Interviewer: A tryptophan flanked by leucines sits in a loop at this binding site. What protein is it part of, and what is meant to bind there?

Designer: The target is a jacalin-type lectin domain-containing protein from Apioideae, possibly just one domain of it, and its partner is a 69-residue minibinder. Every structure here is computed, and every effect rests on a model's assessment of the interface, with nothing measured.

Interviewer: Here is the target: MIKVGAIWCNGTGWDHRGKTDIAQIFISRCEKRINFMQFVYCEDGGNKLVLSEKIGGDGDSGSLWLDSVTFDYPSEYITRVSGKYENIYSTKYLRSITFDTNRGRYGPFEAAPAKDSLEDTEFRYEVGRSKFGGFFGAFTSTGINSIGIYVKPLEKLVITPVKEE

And here is the starting binder: MDLSAQFERVFRNIVAGFRLSPARRRRLLRAGEDYLRRNPHRRFRSASEVLETSIEILAASGLDFAVRR

Here is the predicted structure of the unmutated complex.
């Protein structure tokens, strides 16, 4: 599998390599920030659902938005993940995320720009002709510092190298 | 923002993620409603608490739903 996205950040690293069977994604946000994401994965051929660990923090109490995405697994799958990081005091925090699938688009799920925010850094991860291979990234109790995806290239013809001198 | 209204929305959305018969879906939705009726002063302090409570109610209602730590 190939990693797509910048993963160099302070915080707790997380890695859901190979967790491709997503039933739902929950996104907590407040006015200022995306607080956390949490995934519901399908296991045992869809007979079992598993709630992942929380990716991020709780944010400010009492002012909370919890969005959800429900996929028609297994026929609905991710084809693109895109969004924005806001830059605050040399630190990046996820401010916007959008999921595209073979069936549609979910999002953007985004916080309002902070008053003192610098220019956003945009990202767009295309699955292309590959297959979605799972999420990874880093977070703190303040929010999500990075998110990336794995892609699994389509089965390639194994081309035996022609010997040359 | 009223977190109890968010609880009802989140709970309904979680139930929608399962492939259930209409009768079982209705039964699970009633379990969420019953929880609120039994806990009329419940205050949710965070989105995590709403989500975890929803999962607990569903697991107690017989869904095979695990929490990964």
């Amino acid at each position: 599998m190939i990693k797509v996205g910048a993963i160099w950040c302070n915080g707790t690293g997380w890695d859901h390599r190979g967790k491709t069977d997503i039933a739902q994604i929950f996104i907590s946000r407040c006015e200022k920030r995306i607080n956390f994401m949490q995934f519901v994965y399908c296991e045992d051929g869809g007979n079992k659902l598993v709630l992942s660990e929380k990716i991020g923090g709780d944010g400010d109490s009492g002012s909370l938005w919890l969005d959800s995405v429900t996929f028609d697994y297994p026929s609905e799958y991710i084809t693109r993940v895109s969004g924005k990081y806001e830059n605050i005091y040399s630190t990046k925090y996820l401010r916007s995320i959008t999921f595209d699938t073979n069936r549609g688009r979910y999002g953007p799920f985004e916080a309002a720009p902070a008053k003192d925010s610098l220019e956003d850094t945009e990202f767009r991860y295309e699955v292309g002709r590959s297959k979605f291979g799972g999420f990874f990234g880093a977070f703190t109790s303040t929010g999500i510092n990075s998110i990336g995806i794995y892609v699994k290239p389509l089965e390639k013809l194994v081309i035996t190298p022609v010997k040359e001198e | 923002m009223d977190l109890s209204a968010q609880f009802e929305r989140v709970f309904r959305n979680i139930v929608a993620g399962f492939r259930l018969s209409p009768a079982r879906r209705r039964r699970l939705l009633r379990a969420g409603e019953d929880y609120l009726r039994r806990n009329p002063h419940r205050r949710f302090r965070s989105a995590s608490e709403v989500l975890e409570t929803s999962i607990e109610i569903l697991a107690a209602s017989g869904l095979d739903f695990a929490v990964r730590r």

Each variant is compared with the parent, meaning the best design so far. With I55M, is binding tightened or loosened?

Designer: Seemingly neither, in the prediction. Binder position 55, in helix 3, rests against target L51 as either isoleucine or methionine, so either greasy side chain appears to serve. The parent stays.

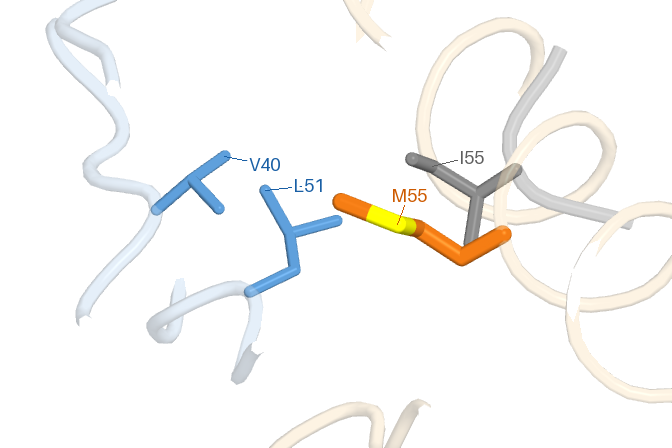
I55M near target V40 and L51, with the old side chain in gray, the new one in orange and target residues in blue. These views use one predicted model apiece and draw its polar contacts as dashes; only those that persist from model to model count as bonds in the text.

Interviewer: Does N13D/F65E/R68F weaken or strengthen the binder's grip?

Designer: It is predicted to weaken it, and the model cannot place the variant reliably. In the parent, N13 in helix 1 hydrogen-bonds to target Q24 and S68, strand residue F65 lies against target V40, L49 and V50, and loop residue R68 pairs with target E43. A charge at 65 may suit those oily neighbours poorly, though no mutation is isolated.

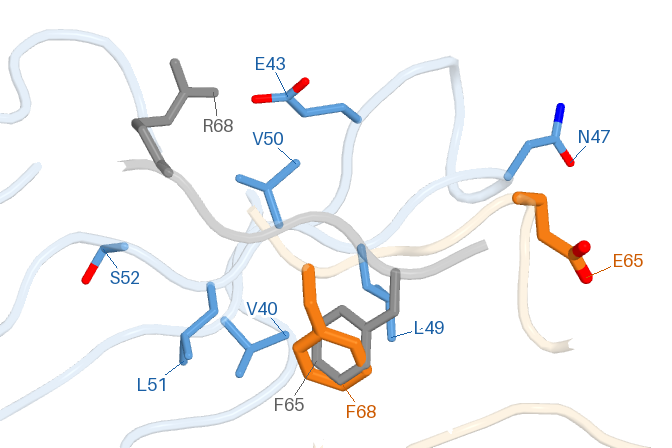
R68F and F65E laid onto the parent's pose, near target V40, E43, L49 and V50.

Interviewer: A colleague thinks N13H/A16Q/L51N binds more poorly than the parent. Is that true?

Designer: Yes, far more poorly by prediction, with no dependable pose. The parent's L51, in helix 3, nestles against target F26 and Q38, and a polar asparagine would probably fill that space badly. But N13 changes too, as does A16, which only grazes target T70, so the cause is uncertain.

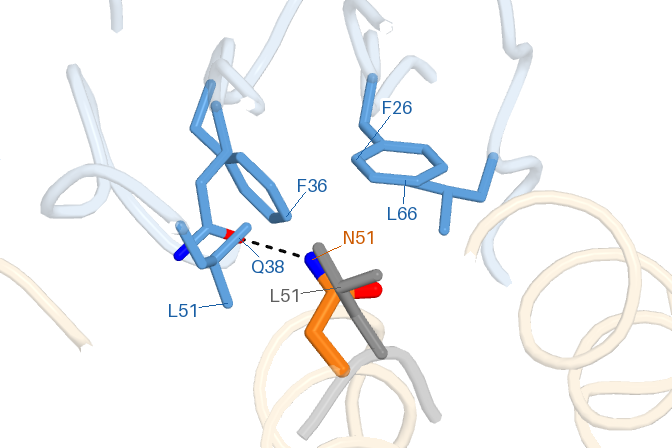
L51N beside target F26, F36, Q38, L51 and L66.

Interviewer: Does I14V tighten or loosen binding?

Designer: It tightens it, by the look of the model, and becomes the parent. This helix 1 position meets target F26 before and after. Binder R9 gains contact with target W65, and binder R68 with target S52, while binder S48 loses its hydrogen bond to target K54. Perhaps the smaller side chain lets the helix settle better.

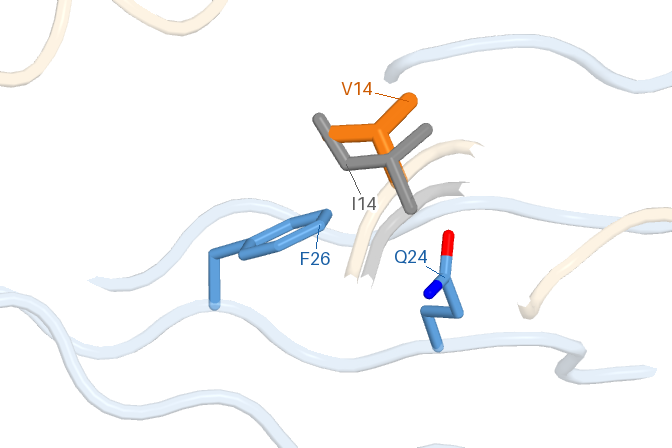
I14V beside target Q24 and F26.

Interviewer: What does V14F/A47V/D64E do to the grip?

Designer: The predicted grip is much weaker, and the pose is unresolved. All these mutations add bulk where the parent already touches the target: V14 at F26, A47 in helix 3 at F36 and L66, and loop residue D64 at K48. Crowding is plausible, but I cannot say where.

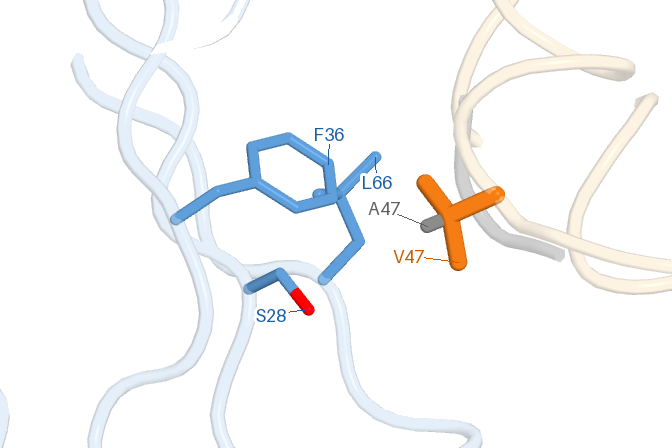
A47V beside target S28, F36 and L66.

Interviewer: Would my colleague be right to expect poorer binding from V67I?

Designer: No, it is predicted to bind more strongly, and it is carried forward. Valine in the binder's strand only brushes target L51, whereas the longer isoleucine settles against it. That added hydrophobic contact probably helps, although binder Q6 loses touch with target W65.

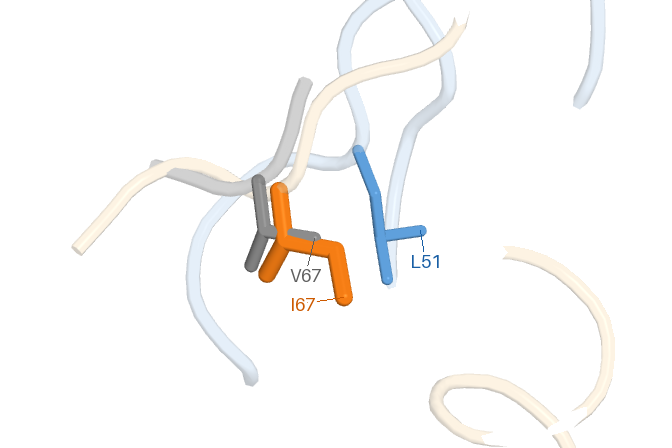
V67I beside target L51.

Interviewer: With F65V/R68K, is binding tighter or looser?

Designer: Much tighter, as modelled, making this the new parent. Binder F65 spreads over target V40, L49, V50 and L51, while valine hardly reaches L49, so lost contacts do not explain the gain. Binder K68 keeps the backbone pairing with target L51 and drops arginine's contact with S52 and its close approach to the positive K19. Relieving that repulsion may help, as may a new hydrogen bond from binder S48 to target Q38, but neither mutation can be credited alone.

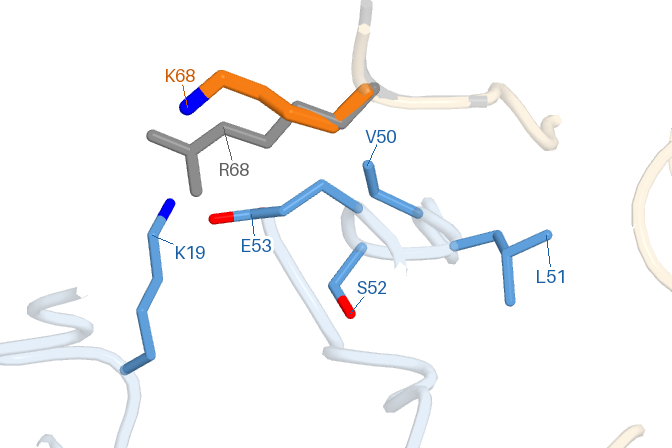
R68K near target K19, V50, L51 and S52.

Interviewer: Is the hold stronger or weaker with V10T/I55V/K68A?

Designer: Stronger, the prediction says, and these mutations are all kept. In helix 1, T10 touches target L66 more lightly than valine does. V55 still meets target L51, and A68 retains the backbone pairing while touching target S52. Binder L51 takes up contact with target L51 as binder I67 gives it up. I infer that position 68 can do its job without a long, charged side chain.

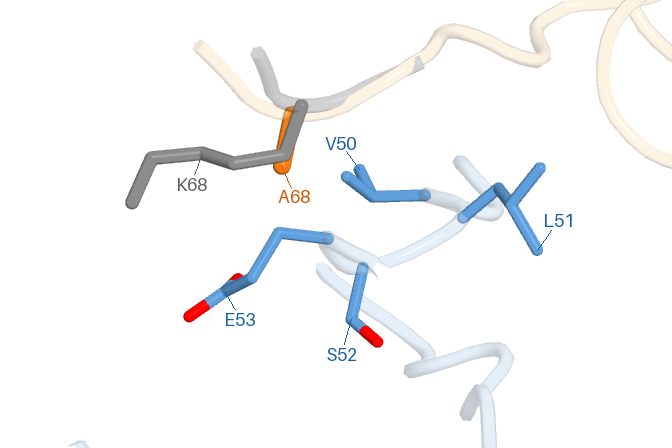
K68A near target V50, L51, S52 and E53.

Interviewer: My colleague suspects S48L binds less well than the parent. Does it?

Designer: Yes, the computed binding is far poorer. Serine in helix 3 fits against target F36 and K54 and hydrogen-bonds to Q38. Leucine retains only K54, and nearby binder S46 loses target D58. A bulky, oily group seems to fit badly in this partly polar spot.

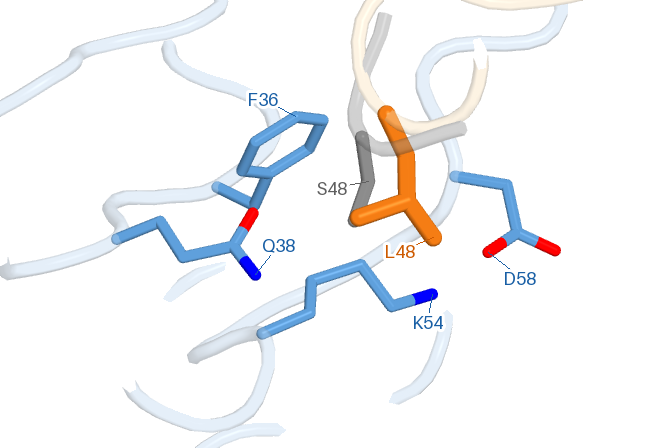
S48L among target F36, Q38, K54 and D58.

Interviewer: Does S46Y leave binding tighter or looser?

Designer: Apparently neither, in the model, so the parent stands. Serine in this binder loop touches target D58, and tyrosine extends to D60 and S61. However, binder Q6 and S48 lose their hydrogen bonds to target L64 and Q38, which may offset the wider footprint.

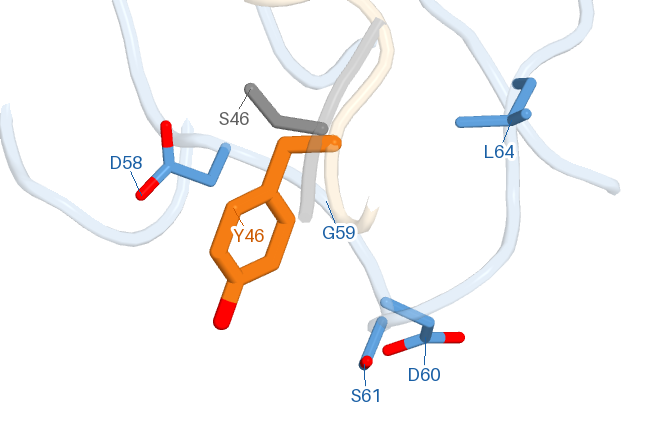
S46Y along target D58, G59, D60, S61 and L64.

Interviewer: Does L51H strengthen or weaken the grip?

Designer: It weakens the predicted grip sharply, leaving no trustworthy pose. The binder's leucine sits among target F26, Q38, L51 and L66, a mostly hydrophobic hollow. Histidine is flat and polar, and probably suits neither its shape nor its chemistry. Here the loss traces to a single mutation.

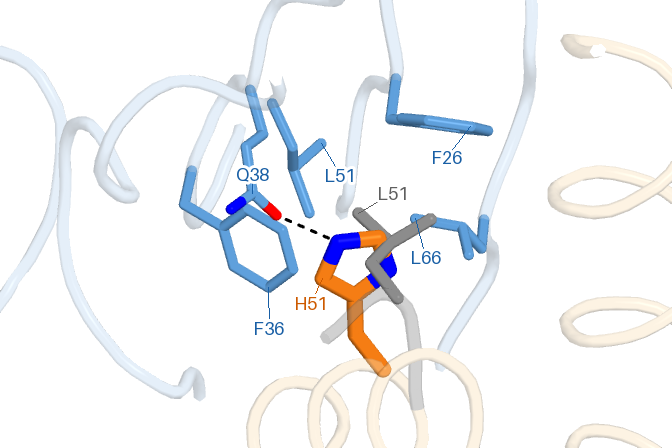
L51H among target F26, F36, Q38, L51 and L66.

Interviewer: Is R9K/A16V/F18I a poorer binder than the parent, as my colleague believes?

Designer: Yes, it is predicted to be. Binder R9, in helix 1, lies on target W65 and hydrogen-bonds to the L66 backbone, whereas lysine merely skims W65. V16 makes fuller contact with target T70, and loop residue I18 keeps phenylalanine's partner, target L49. Arginine's flat tip often suits a tryptophan ring, so R9K is a suspect, though unproven.

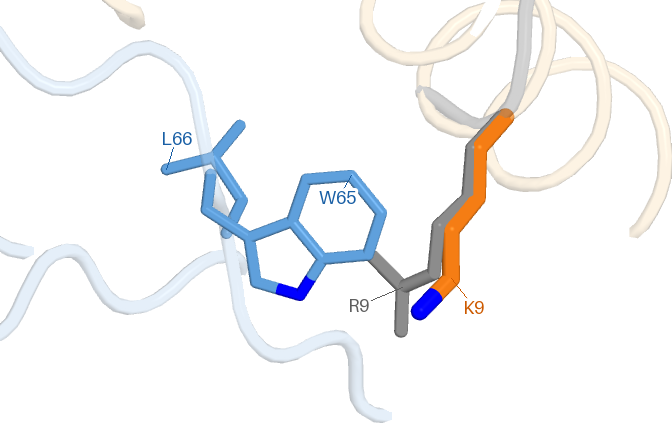
R9K beside target W65 and L66.

Interviewer: With R19A/L51M, does binding tighten or loosen?

Designer: It loosens greatly, going by the model. Binder R19, in a loop, forms a salt bridge with target D72 and a hydrogen bond to the Y73 backbone, and alanine makes neither. M51 keeps leucine's hydrophobic partners but loses target Q38, as does binder S48. Either mutation could be responsible.

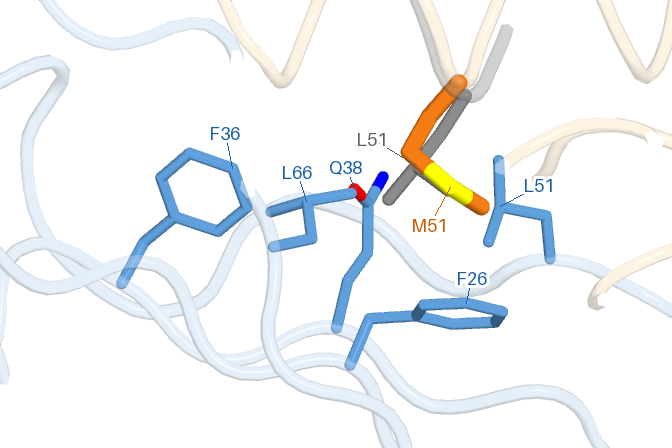
L51M among target F26, F36, Q38, L51 and L66.

Interviewer: And does R19W/L51W give a firmer or a weaker hold?

Designer: A far weaker one is predicted, without a settled pose. Tryptophan at binder position 19 cannot pair a charge with target D72, and at 51 it may be too large for the hollow by target F26. Their effects cannot be separated.

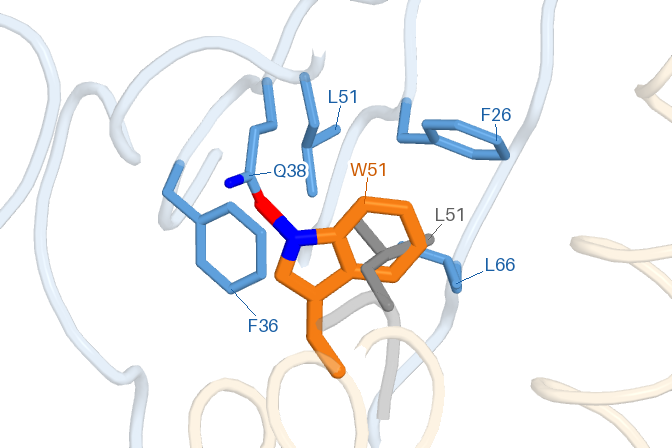
L51W among target F26, F36, Q38, L51 and L66.

Interviewer: My colleague expects N13K to bind worse. Is that so?

Designer: No, predicted binding is comparable, and the parent is unchanged. Lysine keeps the backbone hydrogen bond to target Q24 and still touches S68. It trades asparagine's hydrogen bond to S68 for one to the target's L66 backbone, which binder R9 gives up. That looks like an even exchange.

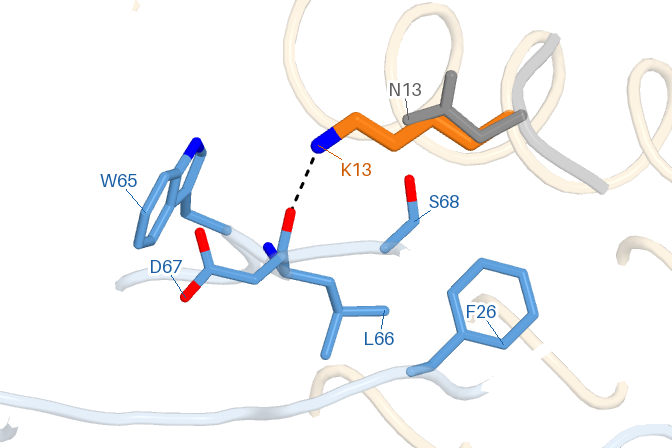
N13K near target F26, W65, L66, D67 and S68.

Interviewer: Is binding tightened or loosened by F44Y/L51F?

Designer: Loosened a great deal, as computed. Binder loop residue F44 rests on target L64, while tyrosine finds no lasting contact. F51 keeps leucine's partners and adds target F36, yet binder R9 and N13 lose their original hydrogen bonds as others form. The larger ring may displace helix 1, though F44Y could also be at fault.

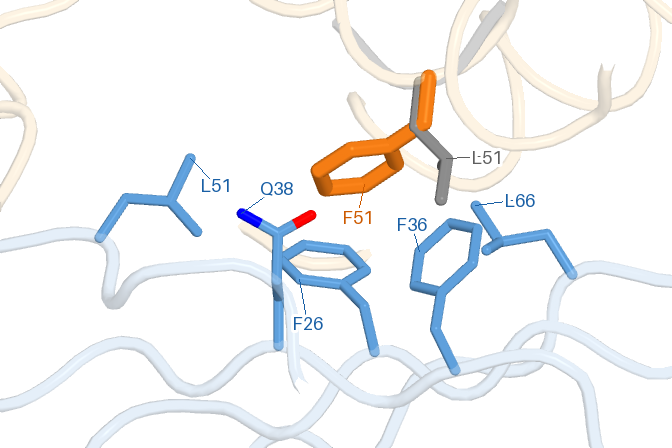
L51F near target F26, F36, Q38, L51 and L66, with the old binder laid onto the new pose.

Interviewer: Does V55I weaken or strengthen the grip?

Designer: Neither, the predicted grip is essentially unchanged, so valine stays. Both side chains lie against target L51. Since this reverses I55V, it suggests the gain from V10T/I55V/K68A comes mainly from the changes at 10 or 68.

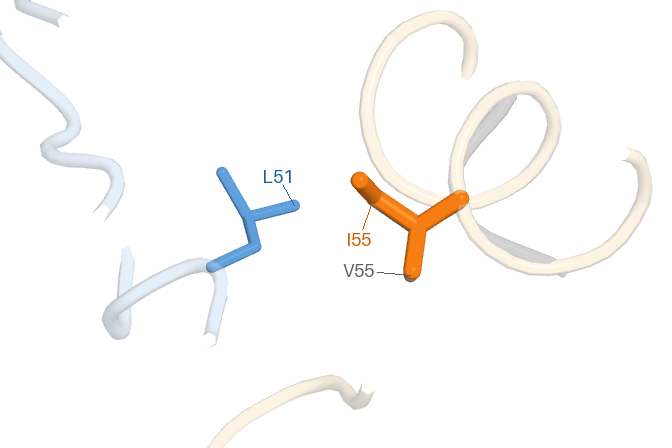
V55I beside target L51.

Interviewer: Is my colleague correct that A16V/A47E/E52P binds more poorly?

Designer: Yes, the modelled binding is much poorer. Binder A47 tucks against target F36, L64 and L66. Glutamate hydrogen-bonds to target S28 but loses L64, as do binder L3 and Q6. V16 meets target T70, and P52 contacts target L51 where glutamate only grazes it. A charge among oily residues and a proline in helix 3 are both plausible causes.

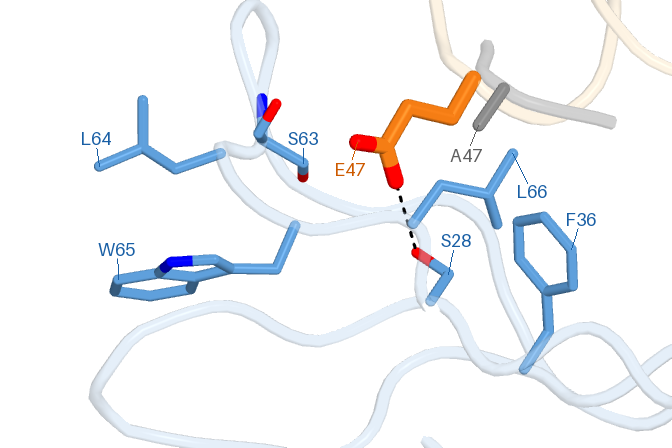
A47E near target S28, F36, L64, W65 and L66.

Interviewer: Which design comes out best overall?

Designer: The one carrying V10T/I14V/I55V/F65V/V67I/R68A. It is predicted to bind far better than the start, with a confidently modelled interface. Its sequence is: MDLSAQFERTFRNVVAGFRLSPARRRRLLRAGEDYLRRNPHRRFRSASEVLETSVEILAASGLDVAIAR

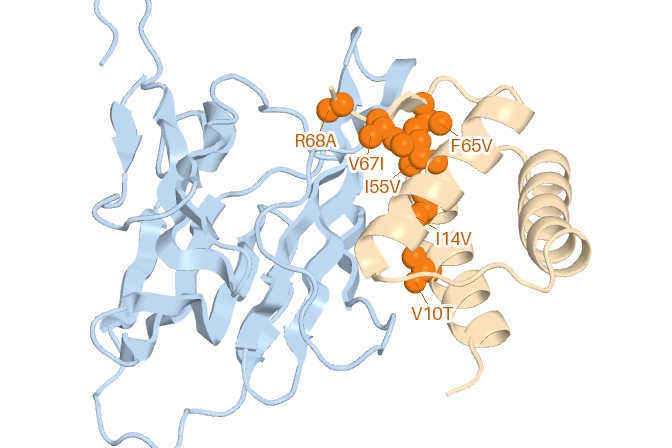
The final complex, with the target in pale blue, the binder in pale orange and side chains that differ from the start as orange spheres.

Interviewer: So what does this target want from a binder?

Designer: The predictions favor a snug hydrophobic centre. Binder L51 fills the hollow at target F26, Q38, L51 and L66, with small A47 and S48 alongside and valine preferred to isoleucine at 14. Position 55 accepts valine, isoleucine or methionine.

At one edge, the backbone of binder residues 64, 66 and 68 pairs with target L49 and L51. The favored design has valine at 65, isoleucine at 67 and alanine at 68. Elsewhere it retains binder R9 on target W65, R19 opposite target D72, and L3, Q6 and F44 around target L64, although their separate contributions are untested. Position 13 takes asparagine or lysine.

The clearest things to avoid are histidine at 51 and leucine at 48. Every other replacement at 51, and anything larger at 47, also comes with poorer predicted binding, though always alongside other mutations. Fit appears to matter more than reach, since a side chain that touches more of this target does not reliably improve the prediction.